The binder covers a surface of the toxin CcdB made up of an arginine-bearing loop near the N terminus, the short helix that follows it, and a largely nonpolar patch on the neighbouring strands and loops. The binder is an antibody Fv. All structures and binding outcomes described here come from a structure prediction model, and none has been measured experimentally.

The target sequence is: MQHDLFANPSRRSRPLYPLIVALQANIVGGESEMIAPLTPVTPGTPITRLLPIVEHGGGRYAVMFPLMTNLSARLLRHPVGSIAHYRDDLTRALDWLFFGI

The starting design is: VH: EVQLVESGGGLVQPGGSLRLSCVASGFSIGSNNMNWVRQAPGKGLEWLSYIDKDGGDIYYADSVKGRFTISRDNAKNSMYLQMNSLRAEDTAVYYCVRRDDNLFSVNENDQPESWGQGTLVTVSS VL: DIVMTQSPLSLPVTPGEPASISCRSSQSVIYLANNLLDWYLQKPGQSPQLLIYLAILHASGVPDRFSGSGSGTDFTLKISRVEAEDVGVYYCMQGRSPYTFGQGTRLEIK

Folding the sequences together gives this model.
């Protein structure tokens, strides 16, 4: 499940964040899952390590690490893809967020 | 039903003080950031003050800084605005505003923002 | 402080016709790729109510005829078909500190 993409289960924010990515290592488990939302890239999207750019389904998205949160794992049932091949970019974003390097 | 009810408005002389209260019902303010906004008669909206859910971050508009003090008591489900050194230009309807910053809520009944009905403060000789 | 400028300030509209309100900020309201720009409606005798937030998201219960667009400094609220209940004053607000509102746009049925 780590690095799997899901449709955003929240109707409140889905128009702005159509996708979310699961970030927890699969061995951690539990009833909640750490996620980051994805938003389509626009001319206003900042270029920063905190917002890695990924491709999915012919579109480009920024992974919004500063908006990381948790959801009930029950809401993450139907993956729509994976960004595991961006693992290095995702790890660098976490290093920057938590260590400020 | 979710409600915010302001009270404590009234007529006061310049230089006077008032304490406004905002009481929430139908939800707990402990998970919400709270704000005061005012509207002078016939005028637009002015943001006055913010307090985060645990009271750690507090901000004021320059127009009221040093005269107004925001506070909250989550156990009483209440927020307050202490207004000192009141002036004629402080005459306005004062609104209590709750903002919910959880963009990933799946509860479709949750509102991202709620406003009270307002309480009138008149500062006049 | 970020100055918010609305246009027009008065908007008479025939029922059933579209309406458009512009809001321009003196500097970018983007924070972490989000446009911190909200739209409010204050109906006569009522408190303001949130219509649109983060430039494009609907508050609960807001009809689909309302839509927000724009980015950075230029924003638009559109009503595809104005109804009698849409009468009131519309405000934009930027959510970067300190929060500031536009002057308001009074929408009236002519």
């Amino acid at each position: 499940m780590q690095h799997d993409l899901f449709a955003n289960p929240s109707r409140r924010s889905r128009p702005l964040y159509p996708l979310i990515v699961a970030l927890q290592a699969n061995i951690v488990g539990g009833e909640s899952e750490m996620i980051a939302p994805l938003t389509p890239v626009t001319p206003g999207t900042p270029i920063t390590r905190l917002l890695p750019i990924v491709e999915h389904g012919g579109g480009r998205y920024a992974v919004m690490f500063p908006l990381m949160t948790n959801l009930s794992a029950r809401l993450l049932r139907h993956p729509v893809g994976s960004i595991a091949h961006y693992r290095d970019d995702l790890t660098r974003a976490l290093d920057w967020l938590f260590f400020g390097i | 039903e979710v409600q915010l009810v302001e009270s404590g408005g009234g007529l006061v002389q310049p230089g006077g003080s008032l304490r406004l209260s905002c009481v929430a019902s139908g939800f707990s303010i402990g998970s919400n950031n709270m704000n005061w906004v005012r509207q002078a008669p016939g005028k637009g909206l002015e943001w006055l003050s913010y307090i985060d859910k645990d009271g750690g971050d507090i901000y004021y508009a320059d127009s009221v800084k040093g005269r107004f003090t925001i506070s909250r008591d989550n156990a009483k489900n209440s927020m307050y605005l202490q207004m000192n050194s009141l002036r004629a230009e402080d005459t306005a309807v004062y609104y209590c505003v709750r903002r919910d910053d959880n963009l990933f809520s799946v509860n479709e009944n949750d509102q991202p923002e709620s406003w009270g009905q307002g309480t009138l403060v008149t500062v006049s000789s | 402080d970020i100055v918010m400028t609305q246009s027009p300030l008065s908007l008479p509209v025939t029922p059933g016709e579209p309406a458009s309100i512009s809001c321009r900020s003196s500097q970018s309201v983007i924070y972490l790729a989000n446009n911190l720009l909200d739209w409010y409606l204050q109906k006569p005798g009522q408190s303001p109510q949130l219509l649109i937030y983060l430039a494009i998201l609907h508050a609960s219960g807001v009809p689909d005829r309302f839509s927000g667009s724009g980015s950075g400094t230029d924003f638009t609220l559109k009503i595809s078909r104005v109804e009698a209940e849409d009468v009131g004053v519309y405000y934009c607000m930027q959510g970067r500190s300190p929060y500031t509102f536009g002057q308001g746009t009074r929408l009236e049925i002519k």

Binder residues carry the prefix VH or VL, and residues without one belong to the target. Numbering runs sequentially along each chain and follows no antibody scheme. In the starting model, CDR-H3 lies along the loop from S10 to S13 and reaches toward P37 and T69, CDR-L1 meets Y17, M64 and P66, and CDR-L2 covers P15 and L16. Each variant is compared with its parent, the best design at that point.

The first variant combines VL A33→I in CDR-L1 with VL I56→Y in CDR-L2, and is predicted to bind about as well as the parent. The isoleucine rests against M64 just as the alanine does, so its extra bulk finds no new partner. The tyrosine gives up the contact that VL I56 makes with L16, while VL Y53 gains a hydrogen bond to the backbone of R12. Neither change is kept.

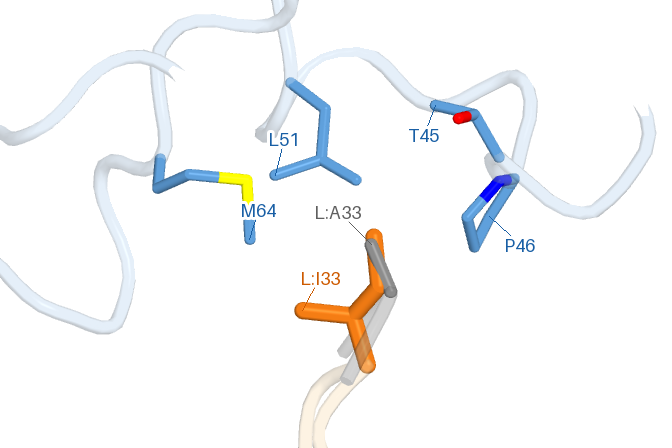
VL A33→I beside T45, P46, L51 and M64, with the old side chain in gray, the new one in orange and target residues in blue. The close-ups each come from a single predicted structure, whose polar contacts are dashed; the description keeps to bonds found in a majority of the models.

VL L54→M, in CDR-L2, leaves the predicted stability of the complex essentially unchanged. Leucine and methionine both lie against L16 on the helix, which suggests that either flexible nonpolar side chain can serve here. The parent is retained.

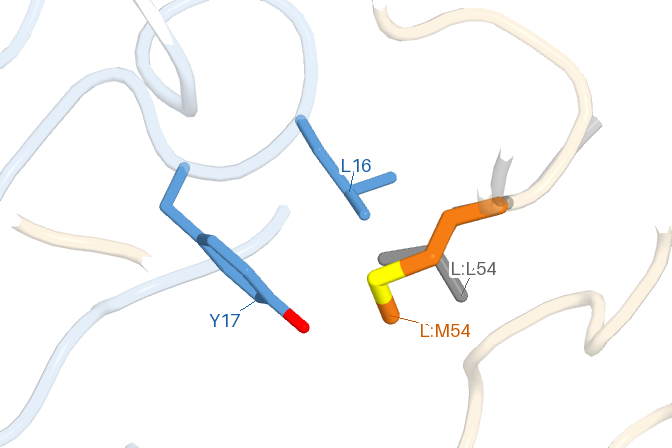
VL L54→M with target residues L16 and Y17.

VH V106→L, in CDR-H3, is predicted to stabilize the complex. The valine touches P9, S10 and L75, whereas the leucine keeps P9 and meets L71 on a strand. Leucine reaches one carbon further from the backbone, and the resulting fit between two leucines is a plausible source of the gain. This variant becomes the parent.

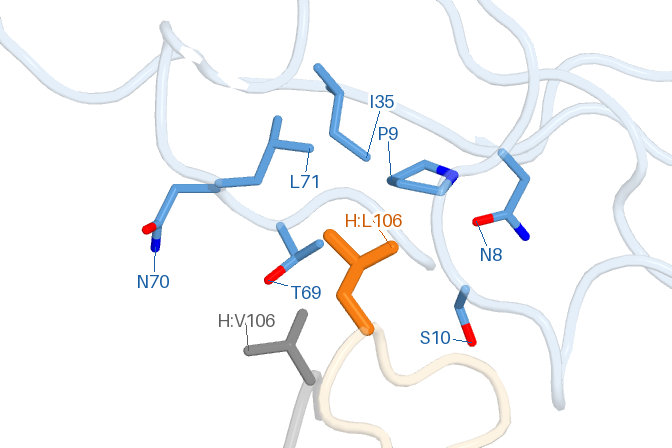
VH V106→L among N8, P9, S10, T69 and L71, with the old binder superimposed on the new pose.

With VH S105→P at the adjacent position, the design is predicted to bind better. The serine only grazes S10 and S13 in the parent, but the proline ring sits against R12 and S13, and its backbone forms a hydrogen bond with S13. The backbone of VH L106 now bonds to S10 and VL S60 bonds to R12, although VH L106 lets go of P9. Proline restricts backbone rotation and may hold CDR-H3 in a shape that matches the target loop. The change is carried forward.

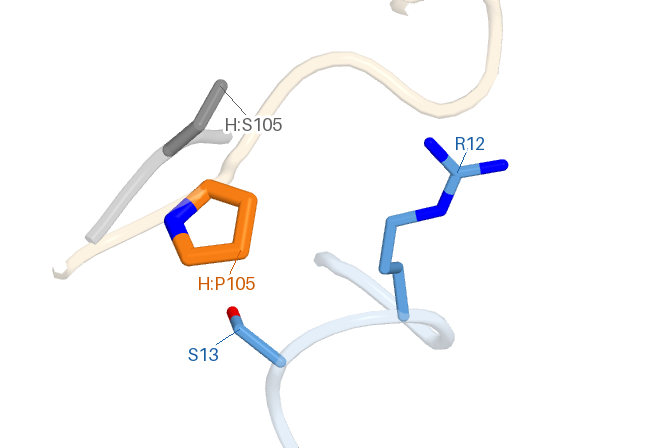
VH S105→P next to R12 and S13.

The variant VH Q111→E, further along CDR-H3, is expected to be neither a stronger nor a weaker binder. An acid near an arginine could form a salt bridge, but the glutamate, like the glutamine, only brushes R12. Opposite charge seems to add little without close approach, and the change is dropped.

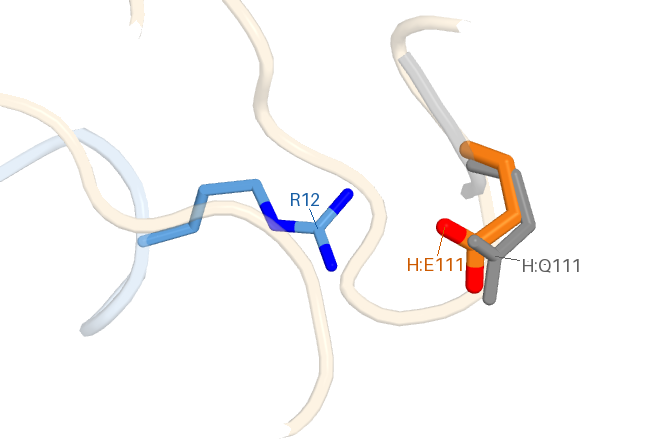
VH Q111→E and target residue R12.

VH F104→V, in CDR-H3, is predicted to destabilize the complex severely. The parent's phenyl ring spans a patch formed by Y17, I35, P37, L67 and T69, of which valine reaches only P37 and L67. Hydrogen bonds from VH L106 and VH E108 to S10 also disappear. Valine is nonpolar but apparently too small to fill the site, so the phenylalanine stays.

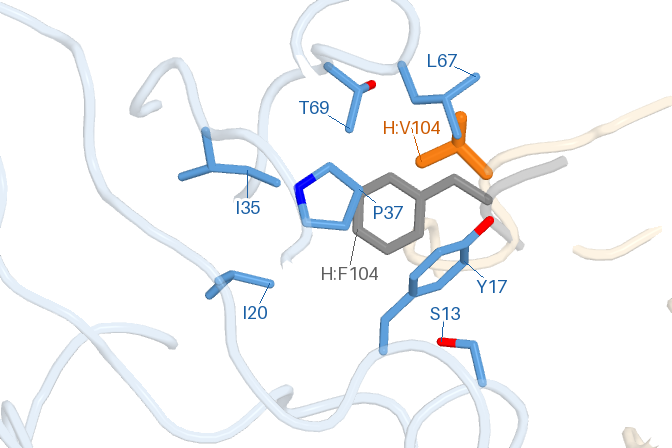
VH F104→V among Y17, I35, P37, L67 and T69.

Pairing VH L103→R in CDR-H3 with VL L54→F in CDR-L2 gives what is expected to be a much weaker binder. VH L103 contacts L67 and bonds through its backbone to Y17, while the arginine does neither and merely skims R12. The new phenylalanine preserves the contact with L16. Suspicion therefore falls on the arginine, which trades a nonpolar contact for a positive charge near a basic loop, but the pair does not separate the two effects. Both changes are discarded.

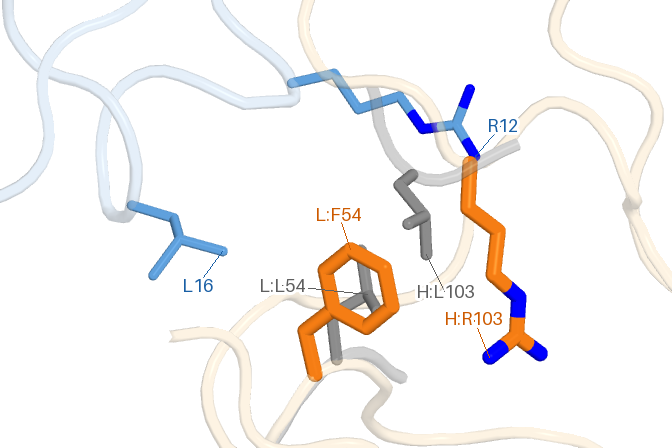
VH L103→R and VL L54→F with R12 and L16, the old binder overlaid on the new pose.

The variant VH L106→S is predicted to bind far worse than the parent. The serine has no persistent contact with the target, and the backbone hydrogen bond from this position to S10 is lost. Its neighbours shift too: VH L103 leaves L67, and VH F104 leaves Y17. Serine has the same backbone groups as leucine, so the larger nonpolar side chain probably helps to seat this stretch of the loop. The leucine is retained.

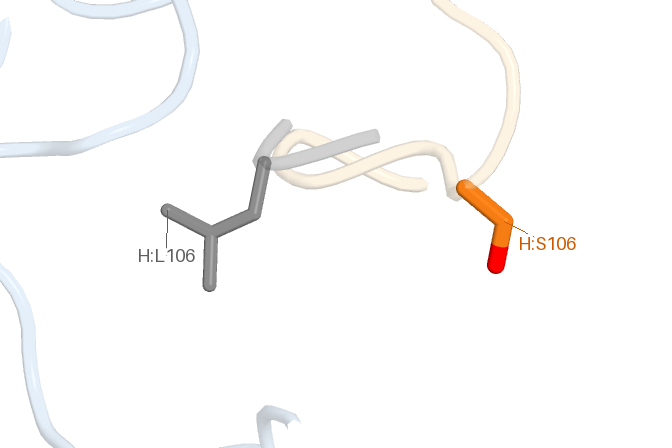
VH L106→S with the old binder superimposed on the new pose and no target residue near enough to draw.

Together, VH P105→S and VH L106→I are predicted to destabilize the complex. The serine keeps the backbone bond to S13 but lacks the ring's contacts with R12 and S13. The isoleucine touches P9 and L71 but makes no backbone bond to S10. The result agrees with the earlier preference for proline over serine, although the isoleucine's share is unknown, and the parent stands.

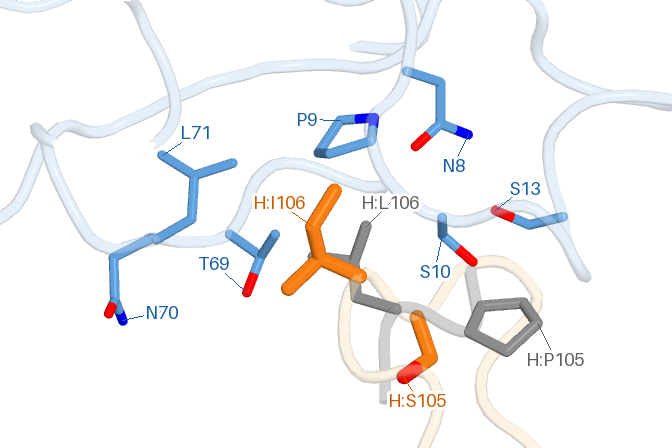
VH P105→S and VH L106→I near P9, S10, S13 and L71.

A variant carrying VH L106→V and, in CDR-L1, VL N34→Q is expected to be a weaker binder. The valine contacts L71 without the backbone bond to S10. The longer glutamine exchanges the asparagine's hydrogen bond to Y17 for one to T39, and lies against L16 and Y17. The return to valine undoes an earlier gain and could account for the loss, leaving the glutamine's own effect unresolved. Neither change is adopted.

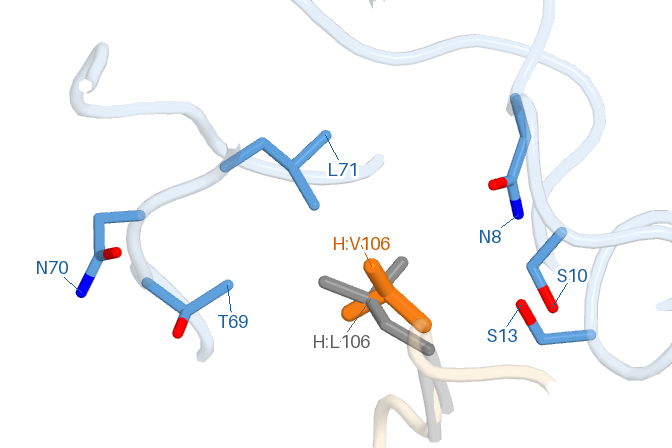
VH L106→V with N8, S10, S13, T69, N70 and L71.

VL L57→R, in CDR-L2, is predicted to destabilize the complex greatly. The leucine covers S13, P15 and L16, whereas the arginine turns to R12, lying against it and bonding to its backbone. That places two positive charges close together and removes nonpolar cover from the helix, costs that likely outweigh the new hydrogen bond. VH E108 and VH D110 also lose backbone bonds to R12. The parent keeps its leucine.

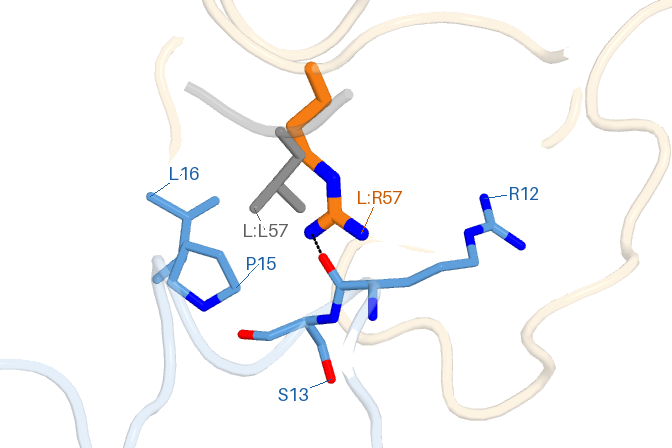
VL L57→R beside R12, S13, P15 and L16.

With VH P105→L, the design is predicted to bind worse. The leucine meets T69 and L71 in place of R12 and S13, and the backbone bond to S13 from this position is gone. VH L103 also loses its hold on Y17 and L67. As with serine, the result suggests that proline contributes through its shape and rigidity, which a larger nonpolar side chain does not replace. The proline remains.

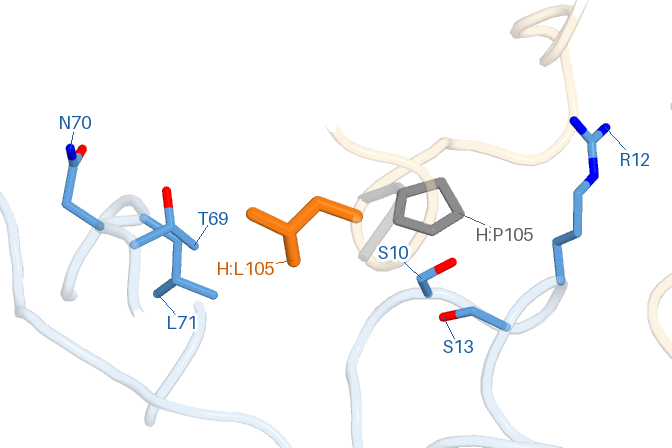
VH P105→L with S10, R12, S13, T69 and L71.

The variant VH F104→W is expected to be a far weaker binder. Despite its size, tryptophan retains only L67 and T69 from the patch that phenylalanine covers. VH P105 moves onto Y17 and P37, and VH L103 loses its contacts with Y17 and L67. The indole appears too bulky to fit without rearranging the loop, and it is not kept.

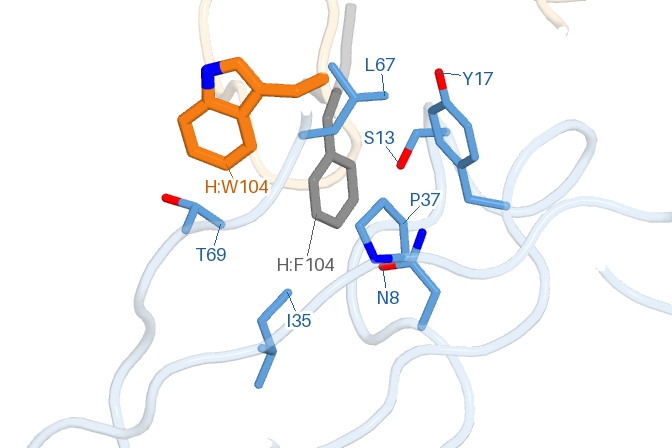
VH F104→W among Y17, I35, P37, L67 and T69.

VH F104→Q is predicted to destabilize the complex by a wide margin. The glutamine makes a hydrogen bond to T69 but none of the ring's nonpolar contacts, and VH P105 slides from R12 and S13 toward Y17 and P37. Taken with valine and tryptophan, this implies that the site selects for both the size and the nonpolar character of phenylalanine. The parent is unchanged.

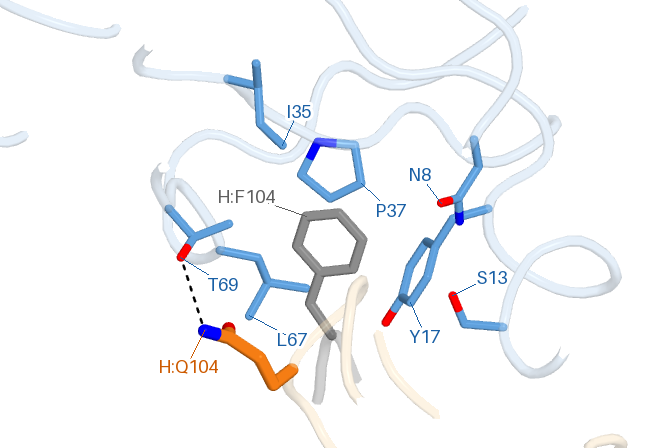
VH F104→Q with Y17, I35, P37, L67 and T69.

Combining VH L106→D with VL S60→N in CDR-L2 yields a variant that is predicted to bind worse. Neither new residue engages the target consistently, so the backbone bond from VH L106 to S10 and the bond from VL S60 to R12 are both lost. CDR-H3 forms other interactions, including a salt bridge from VH D100 to R12, but these apparently do not compensate. The loss cannot be assigned to either change alone, and both are set aside.

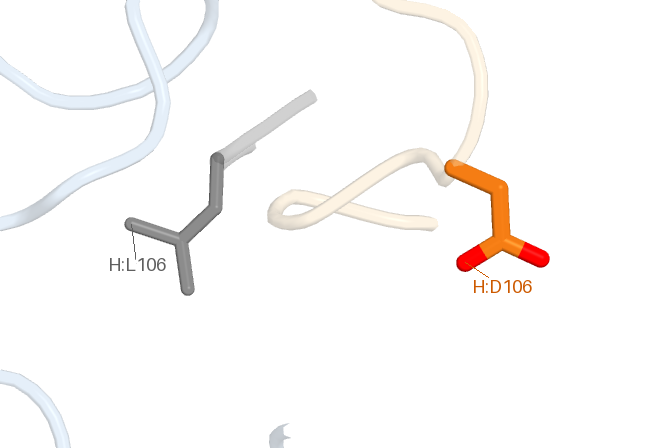
VH L106→D with the old binder overlaid on the new pose and no target residue within drawing range.

VL A55→G and VL S60→T, both in CDR-L2, are together predicted to stabilize the complex. Neither alanine nor glycine makes a lasting contact with the target, and threonine bonds to R12 just as serine does, so the contacts do not explain the gain. A subtle adjustment of the loop is possible, but neither change is tested alone. Both are carried forward.

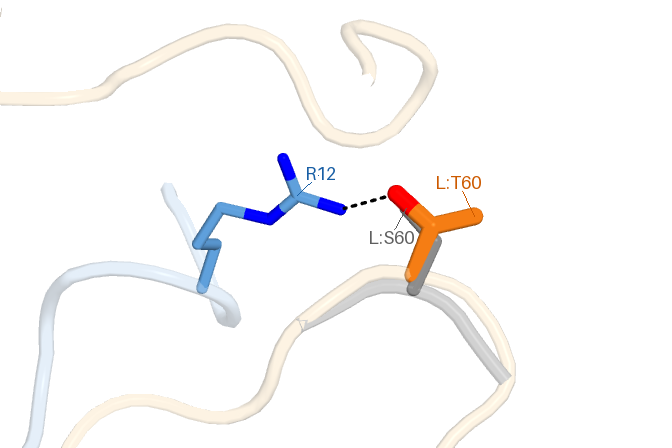
VL S60→T beside R12.

This variant is the best design overall. It differs from the start by VH S105→P, VH V106→L, VL A55→G and VL S60→T, is predicted to bind far better, and has a confidently modelled interface.

Its sequence is: VH: EVQLVESGGGLVQPGGSLRLSCVASGFSIGSNNMNWVRQAPGKGLEWLSYIDKDGGDIYYADSVKGRFTISRDNAKNSMYLQMNSLRAEDTAVYYCVRRDDNLFPLNENDQPESWGQGTLVTVSS VL: DIVMTQSPLSLPVTPGEPASISCRSSQSVIYLANNLLDWYLQKPGQSPQLLIYLGILHATGVPDRFSGSGSGTDFTLKISRVEAEDVGVYYCMQGRSPYTFGQGTRLEIK

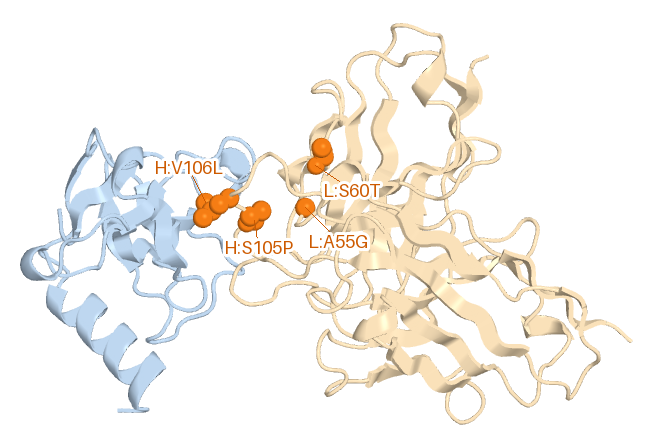
The whole final complex, with the target in pale blue, the binder in pale orange and the side chains that differ from the start as orange spheres.

The predictions favor a binder whose CDR-H3 presents a closely fitted nonpolar segment to CcdB. VH F104 fills the patch of Y17, I35, P37, L67 and T69, with VH L103 beside it on L67. VH P105 supplies a rigid ring against R12 and S13, and VH L106 reaches L71 while its backbone bonds to S10. Around R12, the favored partners are hydrogen-bonding groups, provided by VH E108, the backbone of VH D110 and the hydroxyl of VL T60, which is favored in combination with VL G55. The helix at P15 and L16 calls for nonpolar cover, notably from VL L57, with leucine or methionine acceptable at VL position 54.

The predictions disfavor a smaller, bulkier or polar replacement for VH F104, loss of the proline at VH position 105, a short or polar side chain at VH position 106, and positive charge brought close to R12. Added bulk at VL positions 33 and 56 together, or an acid at VH position 111, brings no predicted benefit.